Stepwise substitutions in a nanobody against a DUF4431 protein

The surface covered by the binder was a patch of strands, loops and a helix, where charged side chains lay among aromatic and aliphatic ones. It belonged to a DUF4431 domain-containing protein from Sutterellaceae, and the sequence used may be just one domain of that protein.

Target: MYRWLLAGLLGLTFTLSASAATYRYGTPVSVTGTLGSRQGVDCCNMGKEEVVEFPAIILDHPINTIPADRQDEEGPVNGVLIMQLVMGNDSQWKFYKNNQGHRARLTCSMFVAQTGHHLTQVLCNVDSMKKASPKDTFR

Starting nanobody: EVQLVESGGGLVQAGGSLRLSCAASGSISSIKEIGWYRQAPGKQRVVVASIASDGSIDYSNSVKGRFTISRDNAKNTVYLQMNSLKPEDTAVYYCWLYLSTTSEYWGQGTQVTVSS

Co-folded model of the target and the binder:
Amino acid sequence: MYRWLLAGLLGLTFTLSASAATYRYGTPVSVTGTLGSRQGVDCCNMGKEEVVEFPAIILDHPINTIPADRQDEEGPVNGVLIMQLVMGNDSQWKFYKNNQGHRARLTCSMFVAQTGHHLTQVLCNVDSMKKASPKDTFR
Amino acid sequence: EVQLVESGGGLVQAGGSLRLSCAASGSISSIKEIGWYRQAPGKQRVVVASIASDGSIDYSNSVKGRFTISRDNAKNTVYLQMNSLKPEDTAVYYCWLYLSTTSEYWGQGTQVTVSS
Repeated sequence: MYRWLLAGLLGLTFTLSASAATYRYGTPVSVTGTLGSRQGVDCCNMGKEEVVEFPAIILDHPINTIPADRQDEEGPVNGVLIMQLVMGNDSQWKFYKNNQGHRARLTCSMFVAQTGHHLTQVLCNVDSMKKASPKDTFR
Repeated sequence: EVQLVESGGGLVQAGGSLRLSCAASGSISSIKEIGWYRQAPGKQRVVVASIASDGSIDYSNSVKGRFTISRDNAKNTVYLQMNSLKPEDTAVYYCWLYLSTTSEYWGQGTQVTVSS
């Protein structure tokens, strides 16, 4: 006889986690996370998909991204934790390669994936990179 | 070092034309895709036109029939011929280069302003 009603204690401790920070696309914003390559499917060179490694930041905490223009409905993304990086120059690439596995502070101008070469929903166009200090927090 | 240098932006009246150029230099391997993005004030960067390594060309719907992308492989240069310009085309135009899965680059951008 199946009537063990756990009047389960719904002691809902909603720790309302601090809501994830929300950033608009196209505006330089500062984020922190760990640099490291990830695998994804790149499309399409001569009609073929390819499994590749791409440079990424894995954020310390998820963020939300929204379009700057309310009428641009295709674009809000909630819970962004990983972003593919687009480097602007070779010194940023050198910094990335030398700091894989380490925390960094980046200034990103974020955008939604535009092509099959964009392997995360939201990408970071890197404006600047530096090592994170122990006191760096999400910003 | 890879460098992308855009040129050809400026102020133009609606209905006018501009030709953008982007020269790619440095340690460049095979180019998989090259093209143009644009960013209007307060908006995200969006694709305008691209040329893939197989020669296929893609345009955004907003520029089809008005813009023509071309490239000169000997000079690693891509061009964007922009005809019948509208105020909506006002943006910073970025050259974009895709060499490999870990080598994607953007230029510094060139301003295009179309007055009504």

All structures and changes in binding were computed predictions, and none was checked by measurement. Numbering is sequential along each chain and follows no antibody scheme. Each candidate was built on the working design, the best so far, and compared with it. The first working design was the starting nanobody, which could not be placed reliably on the target.

1. The CDR3 substitution p.Thr101Ser left the score essentially unchanged. It removed only a methyl group, and with no dependable pose before or after, there were no contacts to compare. The starting nanobody remained the working design.

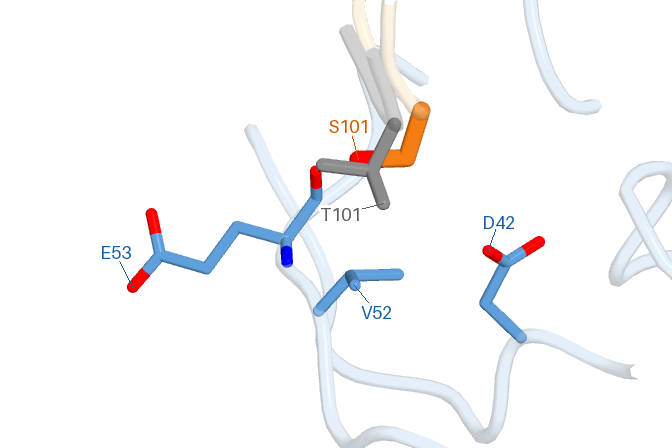
Close-up of p.Thr101Ser near target Asp42, Val52 and Glu53, with the old side chain gray, the new one orange and target residues blue. The close-ups each come from a single predicted structure, whose polar contacts are dashed; the discussion ignores those that don't recur across predictions.

2. With p.Ser103Arg in CDR3, the candidate was far superior by the score. A credible pose appeared, with the arginine lying against target Trp93, although close to the like charge of target Lys97. A long, positive side chain can rest favorably on an aromatic ring, which may have helped settle the loop. This became the working design.

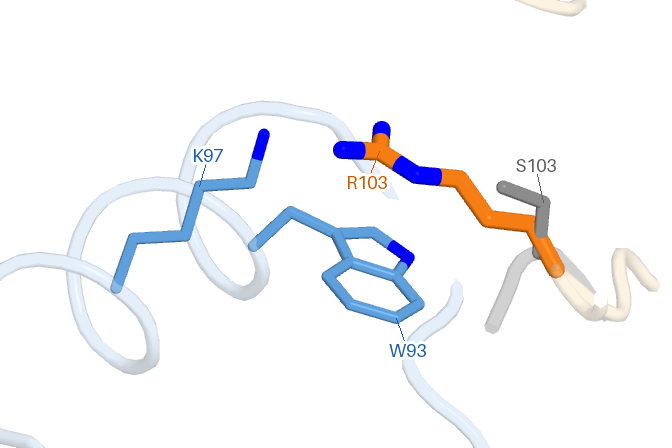
Close-up of p.Ser103Arg with target Trp93 and Lys97.

3. Shortening the same side chain by p.Arg103Ala gave an inferior score. Alanine still touched target Trp93 and had no charge to oppose Lys97, and binder Tyr105 gained a hydrogen bond to target Asp90. Arginine's length or charge therefore seemed to be worth more than the repulsion cost, and it was kept.

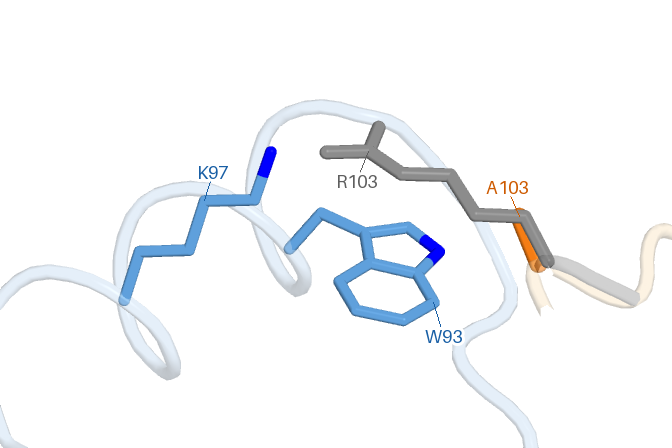
Close-up of p.Arg103Ala with target Trp93 and Lys97.

4. The combination of p.Glu33Met in CDR1 with p.Tyr98Phe and p.Arg103Val in CDR3 was far inferior by the score. Binder Glu33 had hydrogen-bonded to target His117, Tyr98 had hydrogen-bonded to target Asp42 while lying against it and His117, and Arg103 had rested on target Trp93. All three became nonpolar and the pose grew uncertain, but no single substitution could be blamed.

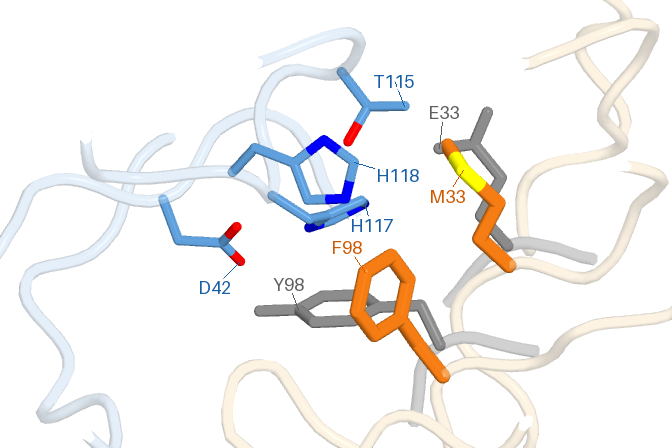
Close-up of p.Tyr98Phe and p.Glu33Met with target Asp42, Thr115, His117 and His118.

5. In CDR2, p.Asp58Asn proved superior by the score. Neither side chain made lasting contact with the target, so the contacts did not explain the gain. Shedding a negative charge may have suited a surface with many acidic residues. Asn58 joined the working design.

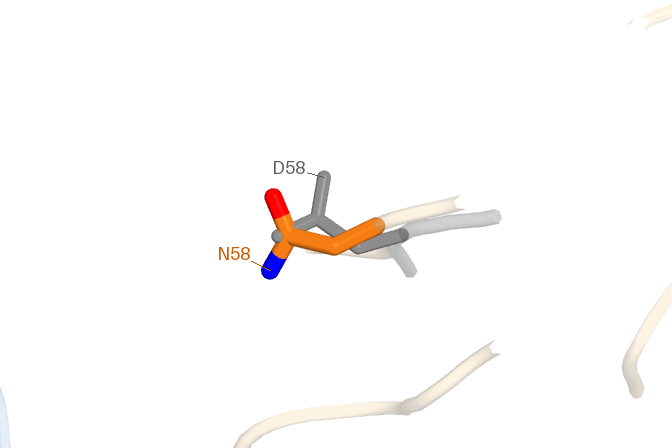
Close-up of p.Asp58Asn, with no target residue near enough to be drawn.

6. The charge reversal p.Arg103Glu scored as far inferior. Yet the glutamate stayed against target Trp93 and formed a salt bridge with target Lys97, while binder Tyr105 also came to lie on Trp93. One possible reason was the nearby negative charge of target Asp90, which would fit arginine outranking serine and alanine too. Arg103 stayed.

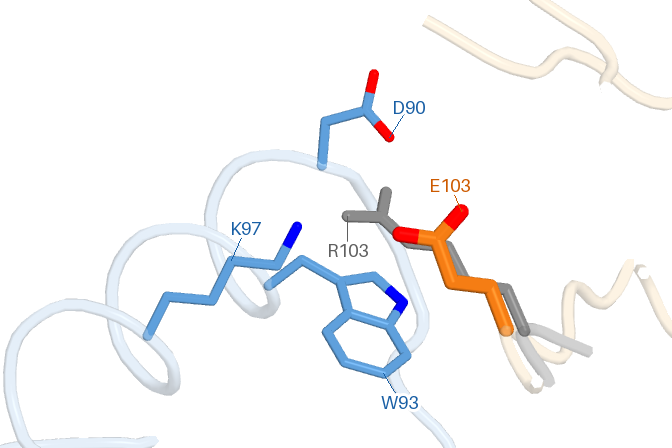
Close-up of p.Arg103Glu with target Asp90, Trp93 and Lys97.

7. Together, p.Thr102Val and p.Glu104Thr in CDR3 made a candidate that was superior by the score. Valine kept the contact with target Val52, now pairing two nonpolar side chains. Thr104 still lay against target Val86, but traded glutamate's hydrogen bond to target His118 for one to the backbone of target Met87, and its own backbone bonded to target Trp93.

In the binder's framework, the Val2 backbone and Tyr37 gained hydrogen bonds to target Asp90 and His118 respectively, and Lys43 formed a salt bridge with target Asp72. Binder Glu33 lost its bond to target His117, and Tyr37 and Val47 stopped packing against target Gln114. Both substitutions were carried forward, their separate contributions unknown.

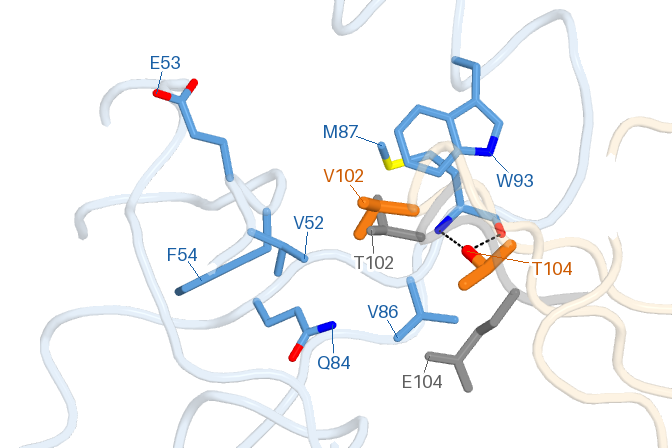
Close-up of p.Glu104Thr and p.Thr102Val with target Val52, Phe54, Val86, Met87 and Trp93.

8. A candidate carrying p.Glu33Leu, p.Asp54Tyr and p.Thr104Met was far inferior by the score and had no reliable pose. Binder Glu33 had lain against target His117, and Asp54 in CDR2 against target Met46. Methionine at 104 lacked the hydroxyl that had reached the backbone of target Met87. Lost polarity or added bulk could have been responsible, and all three substitutions were dropped.

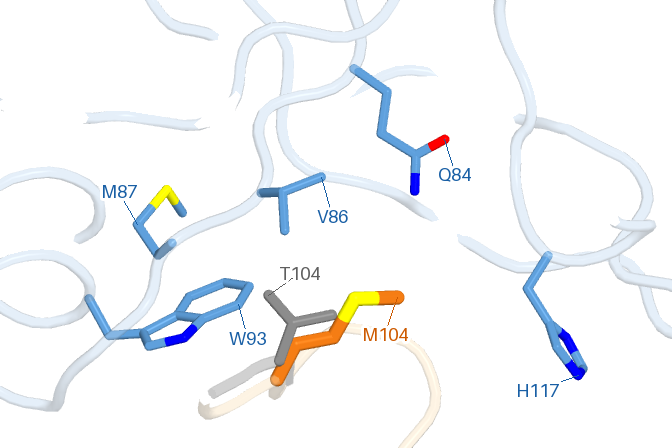
Close-up of p.Thr104Met, laid onto the earlier design's pose, with target Gln84, Val86, Met87, Trp93 and His117.

9. Combining p.Tyr98Gln, p.Val102Gly and p.Thr104Glu in CDR3 gave a far inferior score, and the binder could no longer be placed with confidence. Glutamine lacked the ring that had lain against target Asp42 and His117, and glycine offered no side chain to target Val52. Glu104 had supported a pose earlier, so it was unlikely to be the sole cause.

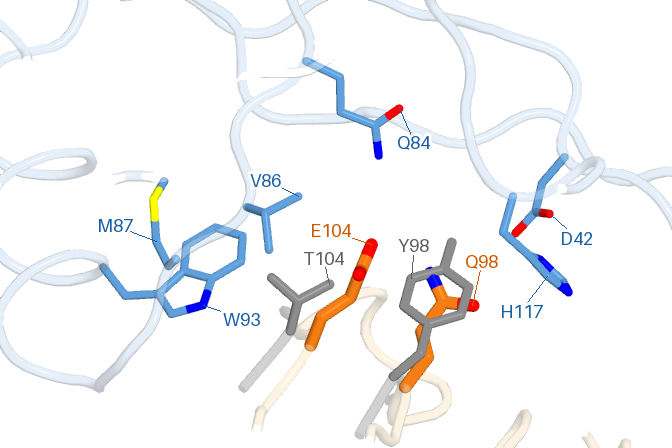
Close-up of p.Thr104Glu and p.Tyr98Gln with target Asp42, Val86, Met87, Trp93 and His117.

10. By the score, p.Ser30Asn in CDR1 was inferior. The position had no consistent target contact in either form. Binder Glu33 regained its bond to target His117 and Val47 its contact with target Gln114, but binder Tyr105 drew away from target Gly88 and Trp93. Any effect was presumably indirect, and the working design was unchanged.

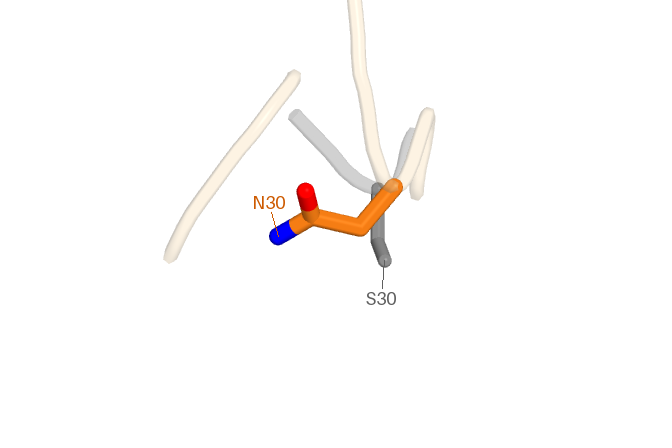
Close-up of p.Ser30Asn, with no target residue within drawing distance.

11. The CDR2 substitution p.Ser53Val was far inferior by the score. Both side chains only grazed target Met46. Binder Glu33 again bonded to target His117, and Tyr105 again lost contact with target Gly88 and Trp93. The position may need a small, polar side chain, though the contacts hardly accounted for so large a drop.

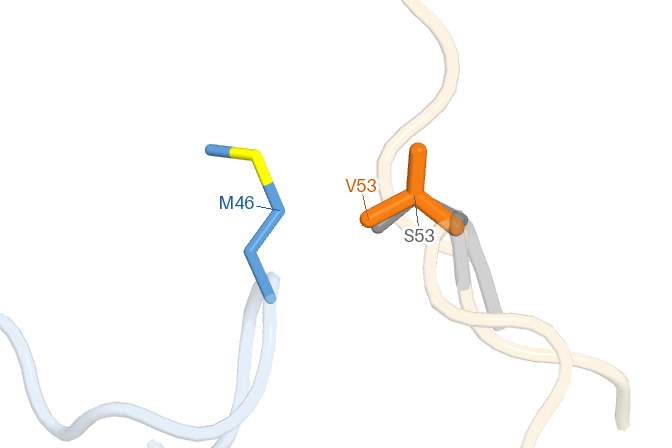
Close-up of p.Ser53Val with target Met46.

12. On its own, p.Glu33His produced a far inferior score. Glutamate had sat against target His117, whereas histidine left no trustworthy pose. A carboxylate is a good partner for a histidine ring, and methionine, leucine and histidine at 33 all lacked one. Only this candidate, however, isolated the position.

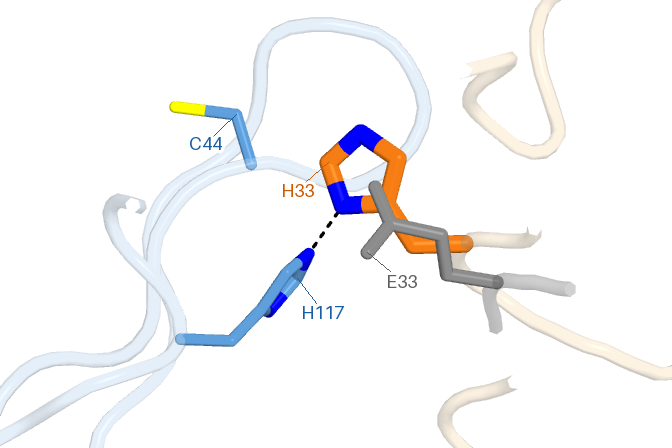
Close-up of p.Glu33His with target Cys44 and His117.

13. With p.Lys32His, p.Asp54Ile and p.Thr104Ile, the candidate ranked as far inferior, and its pose was uncertain. Binder Lys32 in CDR1 had formed salt bridges with target Asp42 and Glu50 and touched Asn45, and a shorter, mostly neutral histidine would be a poor stand-in. The isoleucines replaced polar groups beside target Met46 and Met87. The three effects could not be separated.

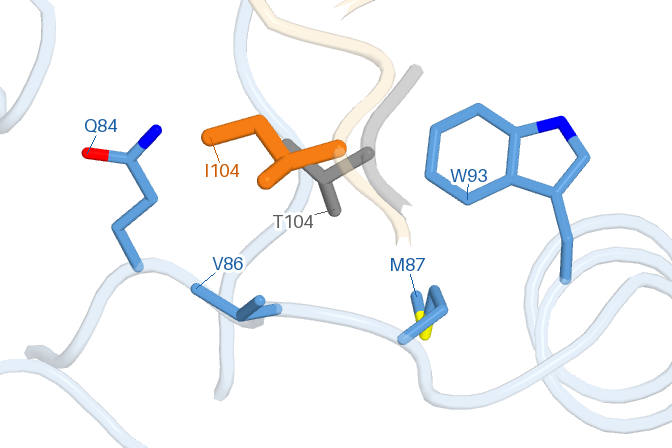
Close-up of p.Thr104Ile with target Gln84, Val86, Met87 and Trp93.

14. The pair p.Ser53Phe and p.Tyr105Arg was far inferior by the score. Phenylalanine made fuller contact with target Met46, and arginine formed a salt bridge with target Asp90. But binder Tyr105 had spanned target Gly88, Asn89, Asp90 and Trp93 and hydrogen-bonded to Asp90. Binder Val2 and Lys43 also lost their links to target Asp90 and Asp72, and Tyr37 its packing against target His118. The new contacts apparently could not make up for these losses.

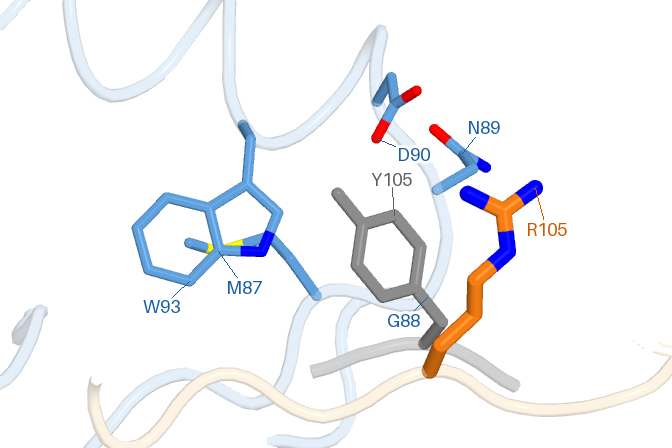
Close-up of p.Tyr105Arg with target Met87, Gly88, Asn89, Asp90 and Trp93.

15. The set p.Ser30Asn, p.Ser100Pro and p.Thr101Ser was superior by the score. Binder positions 30 and 100 still had no regular target contact, and Ser101 merely brushed target Glu53. Elsewhere, binder Val102 reached target Pro55, Asp54 bonded to the backbone of target Met46, and Glu33 recovered its bond to target His117. Proline may have stiffened CDR3 in a useful shape, but it was never tried alone. Asn30 by itself had been inferior, and Ser101 had made little difference in the starting nanobody. All three entered the working design.

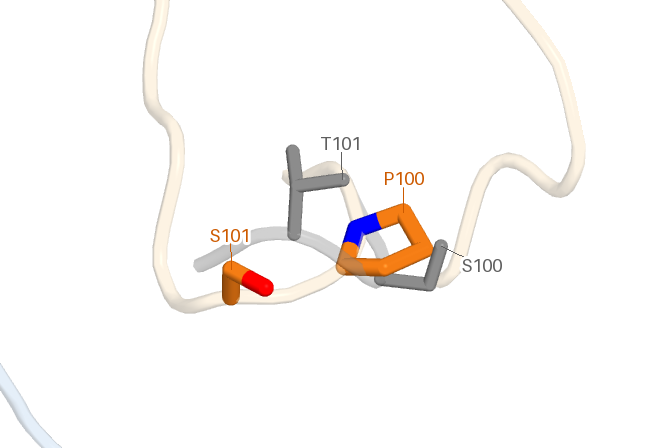
Close-up of p.Thr101Ser and p.Ser100Pro, with no target residue close enough to be shown.

16. Pairing p.Asp54Leu with p.Tyr105Thr gave a far inferior score. Leucine still lay against target Met46 but lost the hydrogen bond to its backbone. Threonine only skimmed target Met87 and Gly88, giving up tyrosine's broad contact and its bond to target Asp90. Binder Val2 also lost its bond to Asp90, and Thr104 its hold on target Val86 and Met87. Either substitution could have contributed, and neither was kept.

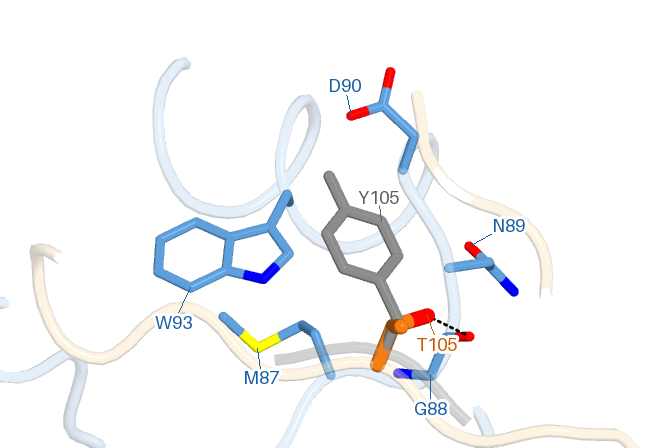
Close-up of p.Tyr105Thr with target Met87, Gly88, Asn89, Asp90 and Trp93.

The best design overall was candidate 15, which had a confidently predicted interface and was far superior to the start by the score. It carried p.Ser30Asn, p.Asp58Asn, p.Ser100Pro, p.Thr101Ser, p.Thr102Val, p.Ser103Arg and p.Glu104Thr.

Final nanobody: EVQLVESGGGLVQAGGSLRLSCAASGSISNIKEIGWYRQAPGKQRVVVASIASDGSINYSNSVKGRFTISRDNAKNTVYLQMNSLKPEDTAVYYCWLYLPSVRTYWGQGTQVTVSS

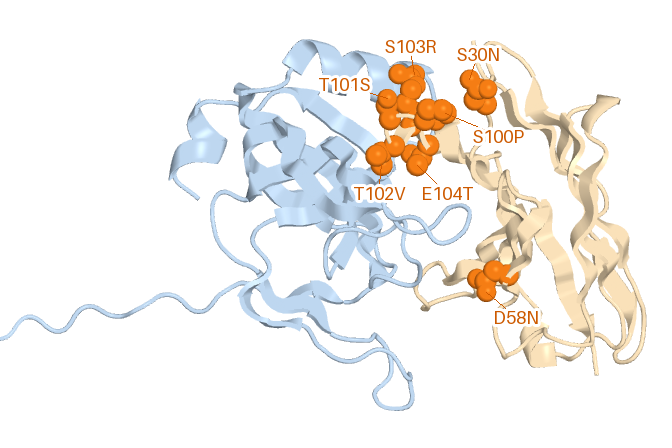
The whole final complex, with the target pale blue, the binder pale orange and side chains that differ from the start as orange spheres.

The predictions favored a binder whose CDR3 lay along the target from Val86 to Trp93. The clearest preference was for a long, positive side chain at binder 103, where arginine rested on target Trp93 and, in the final model, formed a salt bridge with target Asp90. Around it, the favored pattern was nonpolar Val102 against target Val52, Phe54 and Pro55, small polar Thr104 at the backbone of target Met87, and aromatic Tyr105 across target Gly88, Asn89, Asp90 and Trp93. The evidence for these three came from combined substitutions and modelled contacts.

A second, polar patch favored binder Lys32 between target Asp42 and Glu50, Glu33 at target His117, and Tyr98 against Asp42 and His117. Binder Ser53 and Asp54 hydrogen-bonded to target Asn45 and the Met46 backbone respectively. The framework added contacts, notably binder Trp106 with target Val86, Gly88 and Asn125, Tyr37 with target His118, and residues 45 to 47 with target Gln114.

The predictions disfavored a negative charge at binder 103, histidine at 33 and valine at 53. Less certainly, they disfavored losing either tyrosine at 98 or 105, or placing larger hydrophobic groups at 54 and 104. A new salt bridge was no guarantee of better predicted binding.